The target is a head-tail joining protein from Rhodanobacteraceae, with the sequence: MTTAAPEFNALDDELFGEFAEQCSIVRGTDAPVITRCLVDDGAQTLGQHGRIIGNKRVLTFIKSEWSPARADQITVRGAMRKVDEILIDDGYTVQAVMHG

Its site spans an N-terminal helical region, several strands and their adjoining loops, and mixes acidic and hydrophobic side chains.

The starting binder is a 117-residue nanobody: QVQLQESGGGLVQPGGSLRLSCAASGSDFIIIFAGWYRQAPGKQREPVAISLSGGTTYYAEPVKGRFTISRDNAQNKVYLQMNSLKPEDTAVYYCWLLPLGSSRLSWGQGTQVTVSS

This is the structural model for those sequences.
Amino acid sequence: MTTAAPEFNALDDELFGEFAEQCSIVRGTDAPVITRCLVDDGAQTLGQHGRIIGNKRVLTFIKSEWSPARADQITVRGAMRKVDEILIDDGYTVQAVMHG
Amino acid sequence: QVQLQESGGGLVQPGGSLRLSCAASGSDFIIIFAGWYRQAPGKQREPVAISLSGGTTYYAEPVKGRFTISRDNAQNKVYLQMNSLKPEDTAVYYCWLLPLGSSRLSWGQGTQVTVSS
């Protein structure tokens, strides 16, 4: 069946499966969690707000797979960093700014 | 609601280049994520490239080093520069974007790219 415009949820399993990287997460004393996220290192602008976040790591998650919180310890690309703040939460995806 | 229209597709010889454009229109909106998918005849659609809110980009392995995604948020346009094209790049290319505050992507109608001698 051909459609003029395919319907698509936000960052679905296919998109995350292609681009997301495995990460491990420790929250407090809880058992570590293995999941996946998109990694945006060294961003020079914050898009619509115009604020430069430079040298920050921003991680994007599918919220139902993981909803990051401040102080979560996330290891990806061989480096552990803690969540500093939640940048965007649109109900389906969550972006977290990591401590530098 | 956001409407997307791709352009820039066509027929090109192997080794050639094309630049796809995607124009977004509608009520005022801010783009969080933008990207491109493609679908070749008889195959499932596949991601090609994504541009994240902080400006980082990702590319599917078959196109790394050959394709470049960019966007102009002020003009609500998304681009895909495709260099060193190969016959296996033949597909309908769809742009998509995620507006701020939306839980669903907006998709374009697609533009045909054919790489053939």

All structures and binding outcomes here are computed predictions, not measurements. Numbering is sequential along each chain and follows no antibody scheme, and residues belong to the binder unless assigned to the target. Each mutant is made from, and compared with, the parent, meaning the best design so far.

The first mutant carries I50->E in CDR2. The starting design cannot be placed reliably on the target, so the partners of I50 are unknown. With this mutation introduced, predicted affinity falls. The mutant's placement is also uncertain, leaving no contacts to explain the cost of the glutamate.

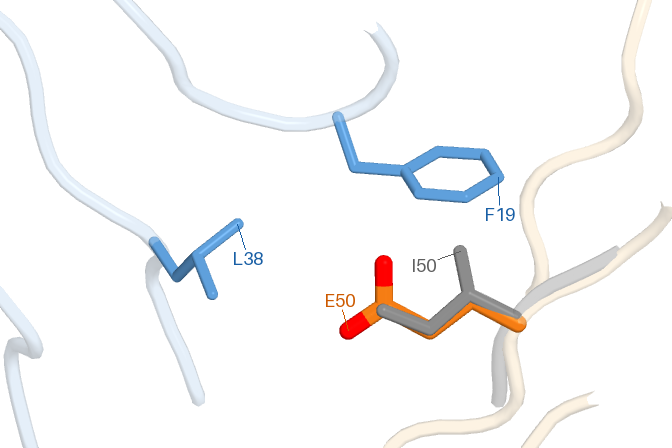
I50->E near target F19 and L38, with the old binder laid onto the new pose, the old side chain gray, the new one orange and target residues blue. These views use one predicted model apiece and draw its polar contacts as dashes; the text follows the consensus of the predictions, so the two can differ.

Y58->W enlarges an aromatic residue in CDR2, and R104->T removes a positive charge from CDR3. Following these mutations, the target is expected to be bound less well than by the parent. Neither complex is modelled with confidence, so the cause remains open.

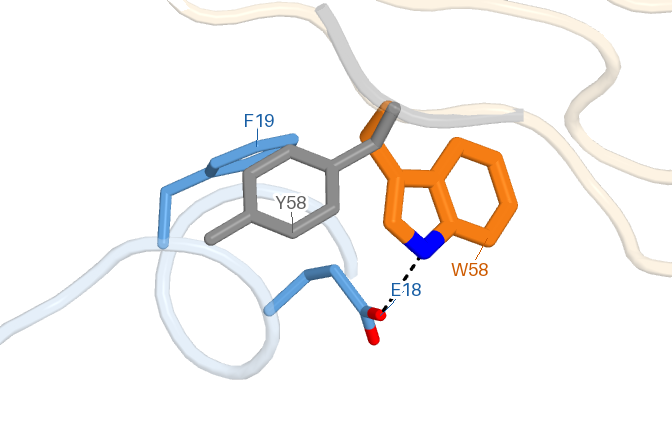
Y58->W near target E18 and F19, with the old binder laid onto the new pose.

L105->D exchanges a hydrophobic CDR3 side chain for an acidic one. It is likely a setback. Added negative charge may suit an acidic target poorly, but there is no dependable structure to check this against.

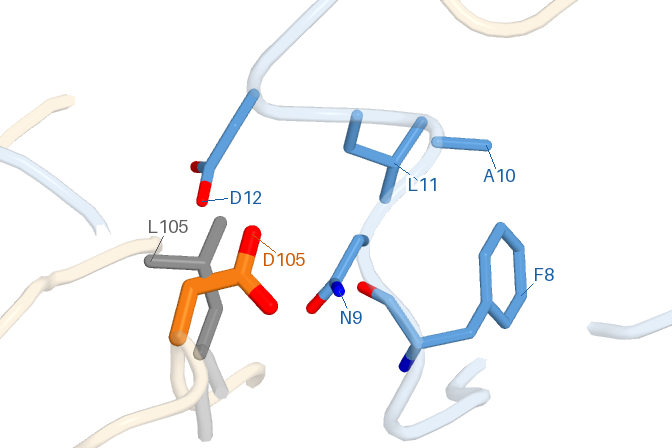
L105->D near target F8, L11 and D12.

Y58->D in CDR2 is paired with L98->R in CDR3, again at positions with no known partners. With both introduced, predicted affinity rises sharply, and this mutant becomes the parent. A defined binding mode emerges: D58 rests against target F19, while R98 forms salt bridges with target D12 and D90 and a hydrogen bond with target T93. An arginine linking two acidic residues is a plausible source of the gain, although the mutations are not tested separately.

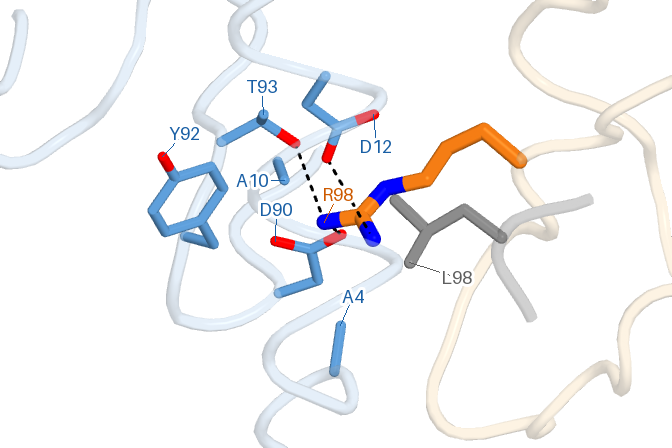
L98->R near target D12, D90 and T93.

L52->Y and D58->L alter CDR2, where L52 lies against target L38 and D40, and D58 against target F19. Following these changes, the target is predicted to be held less tightly than by the parent. Both new residues keep the same partners. Elsewhere, S53 gains a hydrogen bond to target D40, but I50 leaves target L38 and G54 loses its backbone bond to target A43. The pair may disturb the fit of the loop.

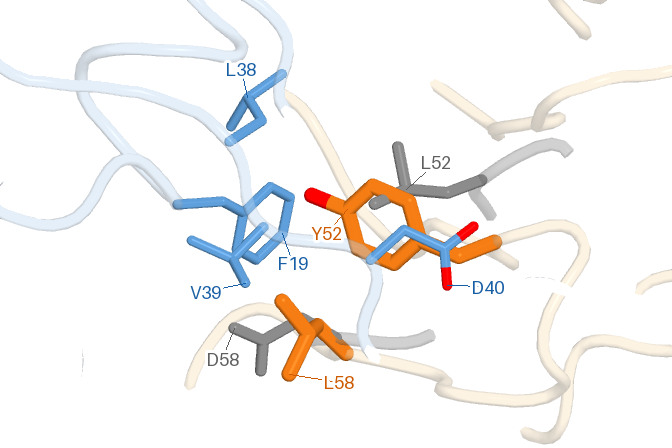
L52->Y and D58->L near target F19, L38 and D40.

T56->W replaces a CDR2 threonine that hydrogen-bonds to target D40 and to the backbone of target D41. The mutation is likely a step backward. Tryptophan touches target D40 and R77 but makes neither bond, suggesting that a small hydroxyl group serves this polar patch better than a broad ring.

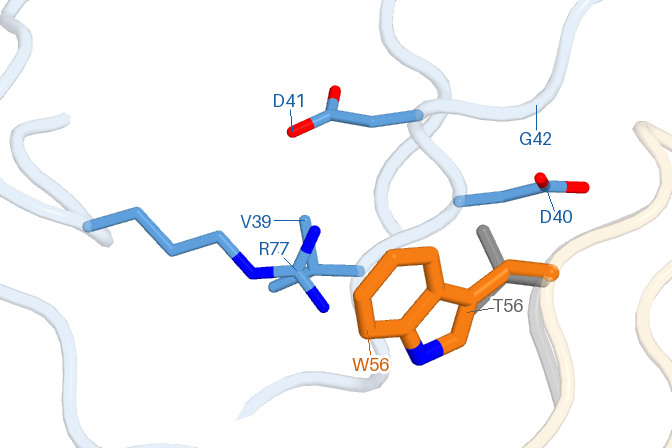
T56->W near target D40, D41 and R77.

I30->T in CDR1 accompanies G54->K in CDR2. In the parent, I30 touches target G50, and the G54 backbone hydrogen-bonds to target D40 and to the backbones of target A43 and Q44. With the two introduced, computed affinity drops steeply, and the binder no longer has a reliable placement. Lysine may obstruct the close backbone approach that glycine allows, though the change at position 30 could also contribute.

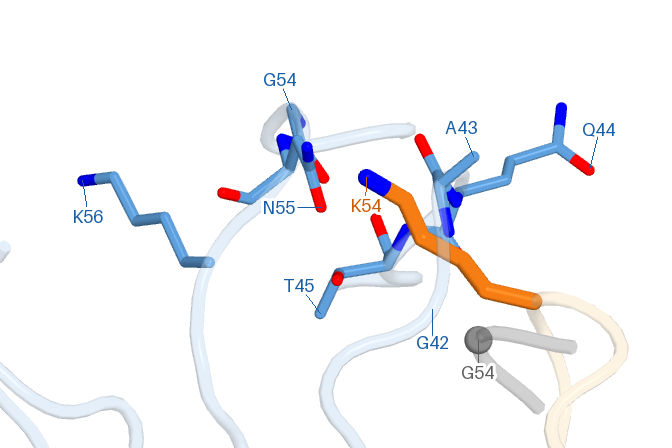
G54->K near target G42, A43 and Q44, with the mutant laid onto the parent's pose.

I50->Y alters a residue lying against target L15, F19 and L38, while R98->H replaces the arginine bridging target D12 and D90. Following these mutations, the target is expected to be bound far more weakly than by the parent. Y50 retains the hydrophobic partners. H98 hydrogen-bonds to target D90 and touches target T93, but both salt bridges are gone. Histidine, shorter and mostly uncharged, probably cannot stand in for arginine, although the bulk of Y50 may add to the loss.

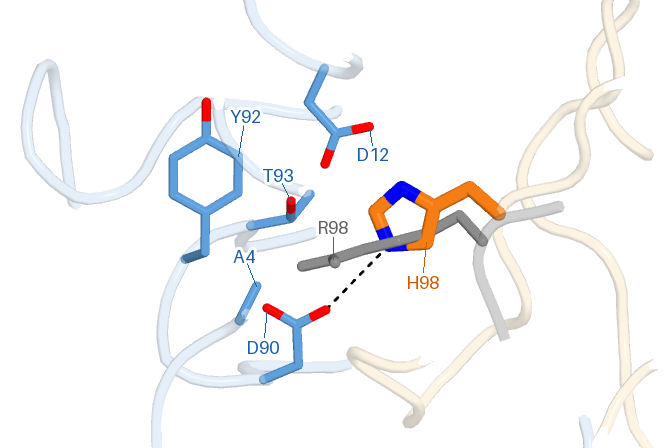
R98->H near target D12, D90 and T93.

F33->I and G35->R change CDR1, where F33 contacts target L15 and G35 has no lasting partner. The combination is likely a setback. I33 still reaches target L15, and R35 forms a salt bridge with target E18, but the binder shifts. Framework R45 loses its salt bridge to target E14, and I32 parts from target I88. The new charge pair seems not to repay the rearrangement.

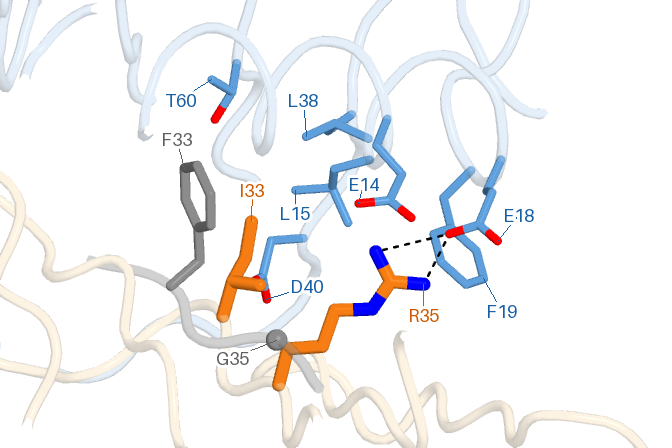
F33->I and G35->R near target E14, L15 and E18.

G54->D and D58->N move a negative charge within CDR2, from the residue beside target F19 to the one bonded to target D40, A43 and Q44. With both in place, modelled affinity falls greatly. No trustworthy pose remains to show why, but an aspartate at position 54 could both crowd the target loop and repel target D40.

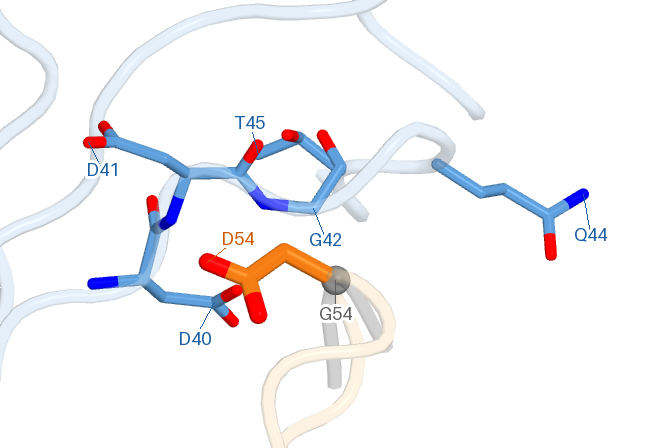
G54->D near target D40, D41 and Q44, with the mutant laid onto the parent's pose.

G54->T adds a branched side chain at the same backbone contact, and R98->D reverses the charge facing target D12 and D90. Following these mutations, the target is predicted to be bound much less well than by the parent. T54 hydrogen-bonds to target D40 but loses the backbone pairing with target A43 and Q44. D98 sits close to the two carboxylates that arginine attracted. Charge repulsion and the lost pairing probably both contribute.

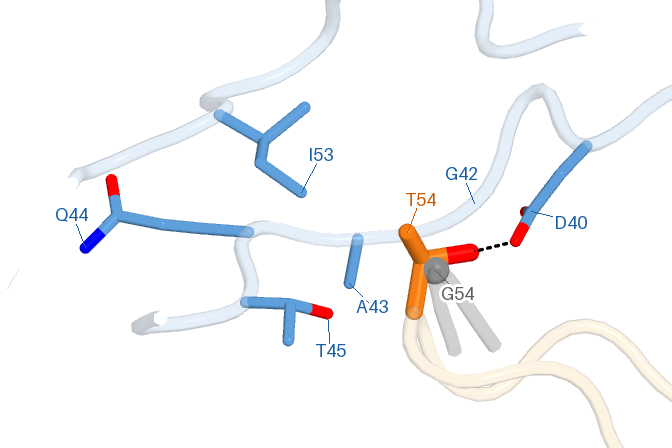
G54->T near target D40, A43 and Q44.

I32->Y in CDR1 comes with Y59->S in CDR2. I32 leans on target I88, whereas Y59 only grazes target F19. The pair is likely an improvement, and both mutations are carried forward. Y32 keeps the contact with target I88 and adds packing and a hydrogen bond with target Q95, while S59 remains peripheral. The reach and polar tip of tyrosine may suit this strand surface, but several other contacts change too, and a contribution from S59 cannot be excluded.

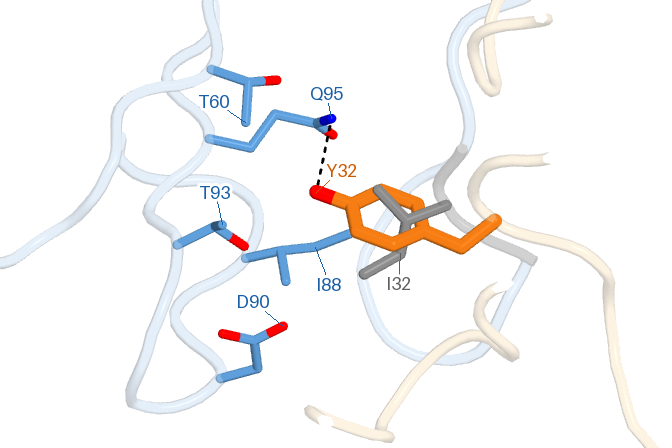
I32->Y near target I88, T93 and Q95.

W96->F reduces the size of a CDR3 ring that contacts target L15. With this mutation introduced, predicted affinity rises, and the mutant becomes the parent. F96 lies against both target L11 and L15, while I50 gains contact with target L15 and R98 with target L11. Y32 switches its hydrogen bond from target Q95 to target T93, which R98 releases. The smaller ring appears to let the binder settle more closely against the helix.

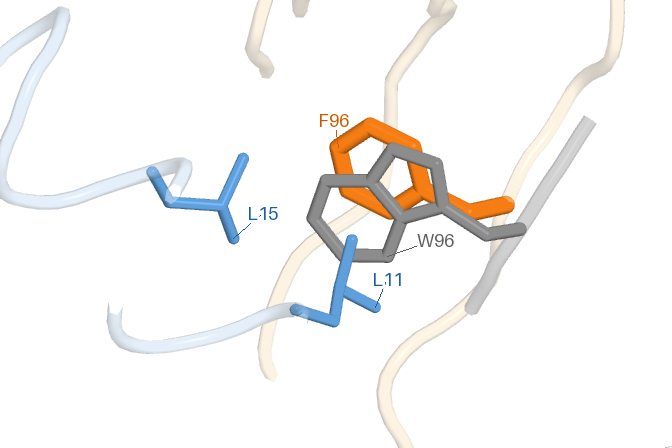
W96->F near target L11 and L15.

F96->M replaces that ring on target L11 and L15, and L97->F enlarges a neighbor with no consistent target contact. Following the two changes, the target is expected to be held far less tightly than by the parent. M96 keeps only target L15. Although L105 and W107 now reach target L11, R98 loses it, P99 leaves target F8, and the salt bridge from R104 to target E7 breaks. Either mutation could be unsettling the arrangement of CDR3.

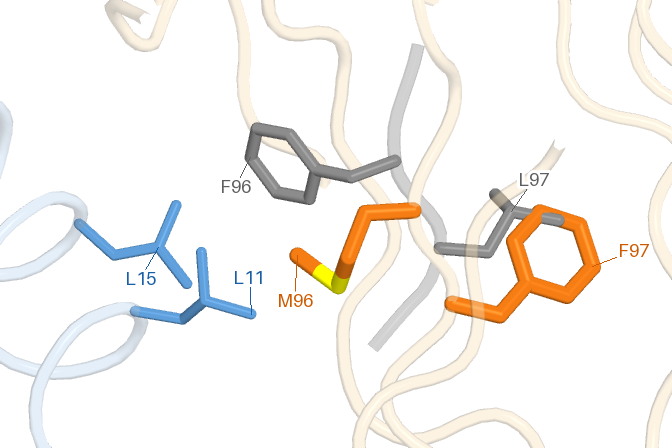
F96->M and L97->F near target L11 and L15.

Y32->S shortens the CDR1 residue that touches target I88 and hydrogen-bonds to target T93. It is likely a loss. Serine bonds to target Q95 instead, and the binder shifts, breaking the bonds from G54 to target A43 and from T56 to target D41. A hydroxyl alone thus seems insufficient without the reach and packing surface of the ring.

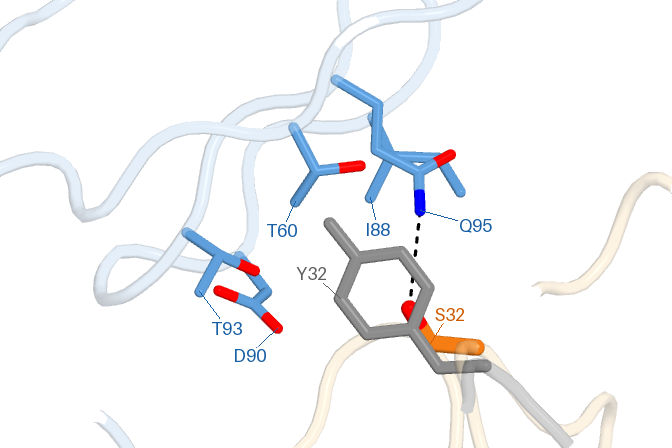
Y32->S near target I88, T93 and Q95.

D58->Y restores the original tyrosine beside target F19, and S102->G trims a CDR3 residue that only brushes target T2, T3 and A5. With both introduced, predicted affinity holds about steady, and the parent is retained. Y58 contacts target F19, E21 and L38, with hydrogen bonds to target E21 and the backbone of target V39. G102 pairs with the backbone of target T3. The contacts do not explain why these additions bring no clear gain.

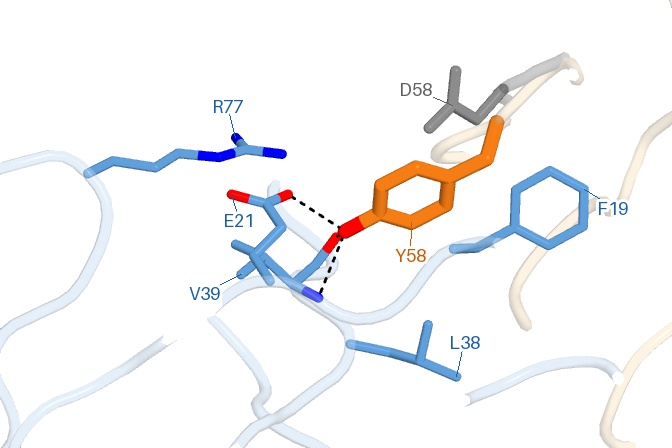
D58->Y near target F19, E21, L38 and V39.

I30->L alters the CDR1 contact with target G50, and G54->I replaces the glycine bonded to target D40, A43 and Q44. Following these mutations, the target is predicted to be bound far more weakly than by the parent. L30 touches target Q48 instead. I54 gains packing with target L46 and V58 but loses the backbone bond to target Q44, and CDR3 gives up contacts with target E7 and F8. Bulk at position 54 may strain the wider interface, though its effect is not separated from that of L30.

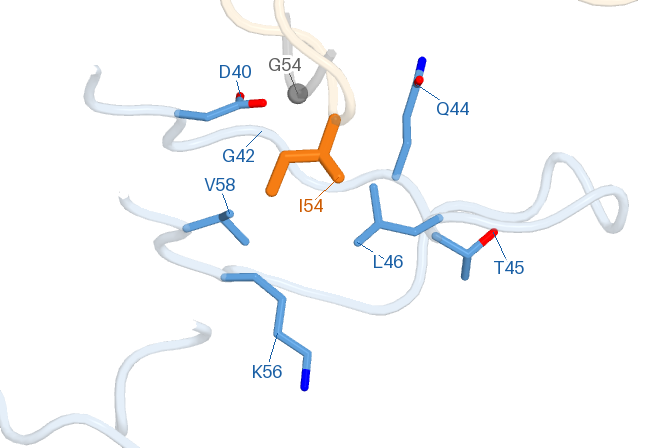
G54->I near target D40, Q44, L46 and V58.

The best design overall carries I32->Y, Y58->D, Y59->S, W96->F and L98->R. It has a confidently modelled interface and is predicted to bind far better than the starting nanobody. Its sequence is: QVQLQESGGGLVQPGGSLRLSCAASGSDFIIYFAGWYRQAPGKQREPVAISLSGGTTDSAEPVKGRFTISRDNAQNKVYLQMNSLKPEDTAVYYCFLRPLGSSRLSWGQGTQVTVSS

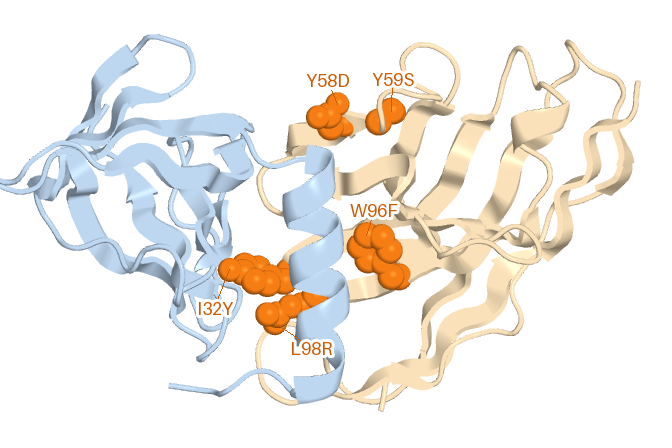
The whole final complex, with the target pale blue, the binder pale orange and the side chains that differ from the start shown as orange spheres.

The predictions favor a binder that meets the target's acidic residues with well-placed positive charges while covering the hydrophobic face of its helix. Arginine at position 98 bridges target D12 and D90, supported by R104 at target E7 and R45 at target E14. At position 96, phenylalanine is preferred to tryptophan against target L11 and L15, with I50 covering target L15 and F19 nearby. At position 32, tyrosine is preferred to serine, offering both a ring for target I88 and a hydroxyl for target T93.

In CDR2, the models favor small residues that hydrogen-bond to the target stretch from D40 to Q44, namely glycine at 54 and threonine at 56. Every mutant lacking G54 fares far worse, although each carries a second mutation. Position 58 appears more permissive, as designs with aspartate or tyrosine there can fare similarly. The predictions argue against bulk at 54 or 56, loss of the positive charge at 98, and changes that gain a local contact while displacing those already made elsewhere.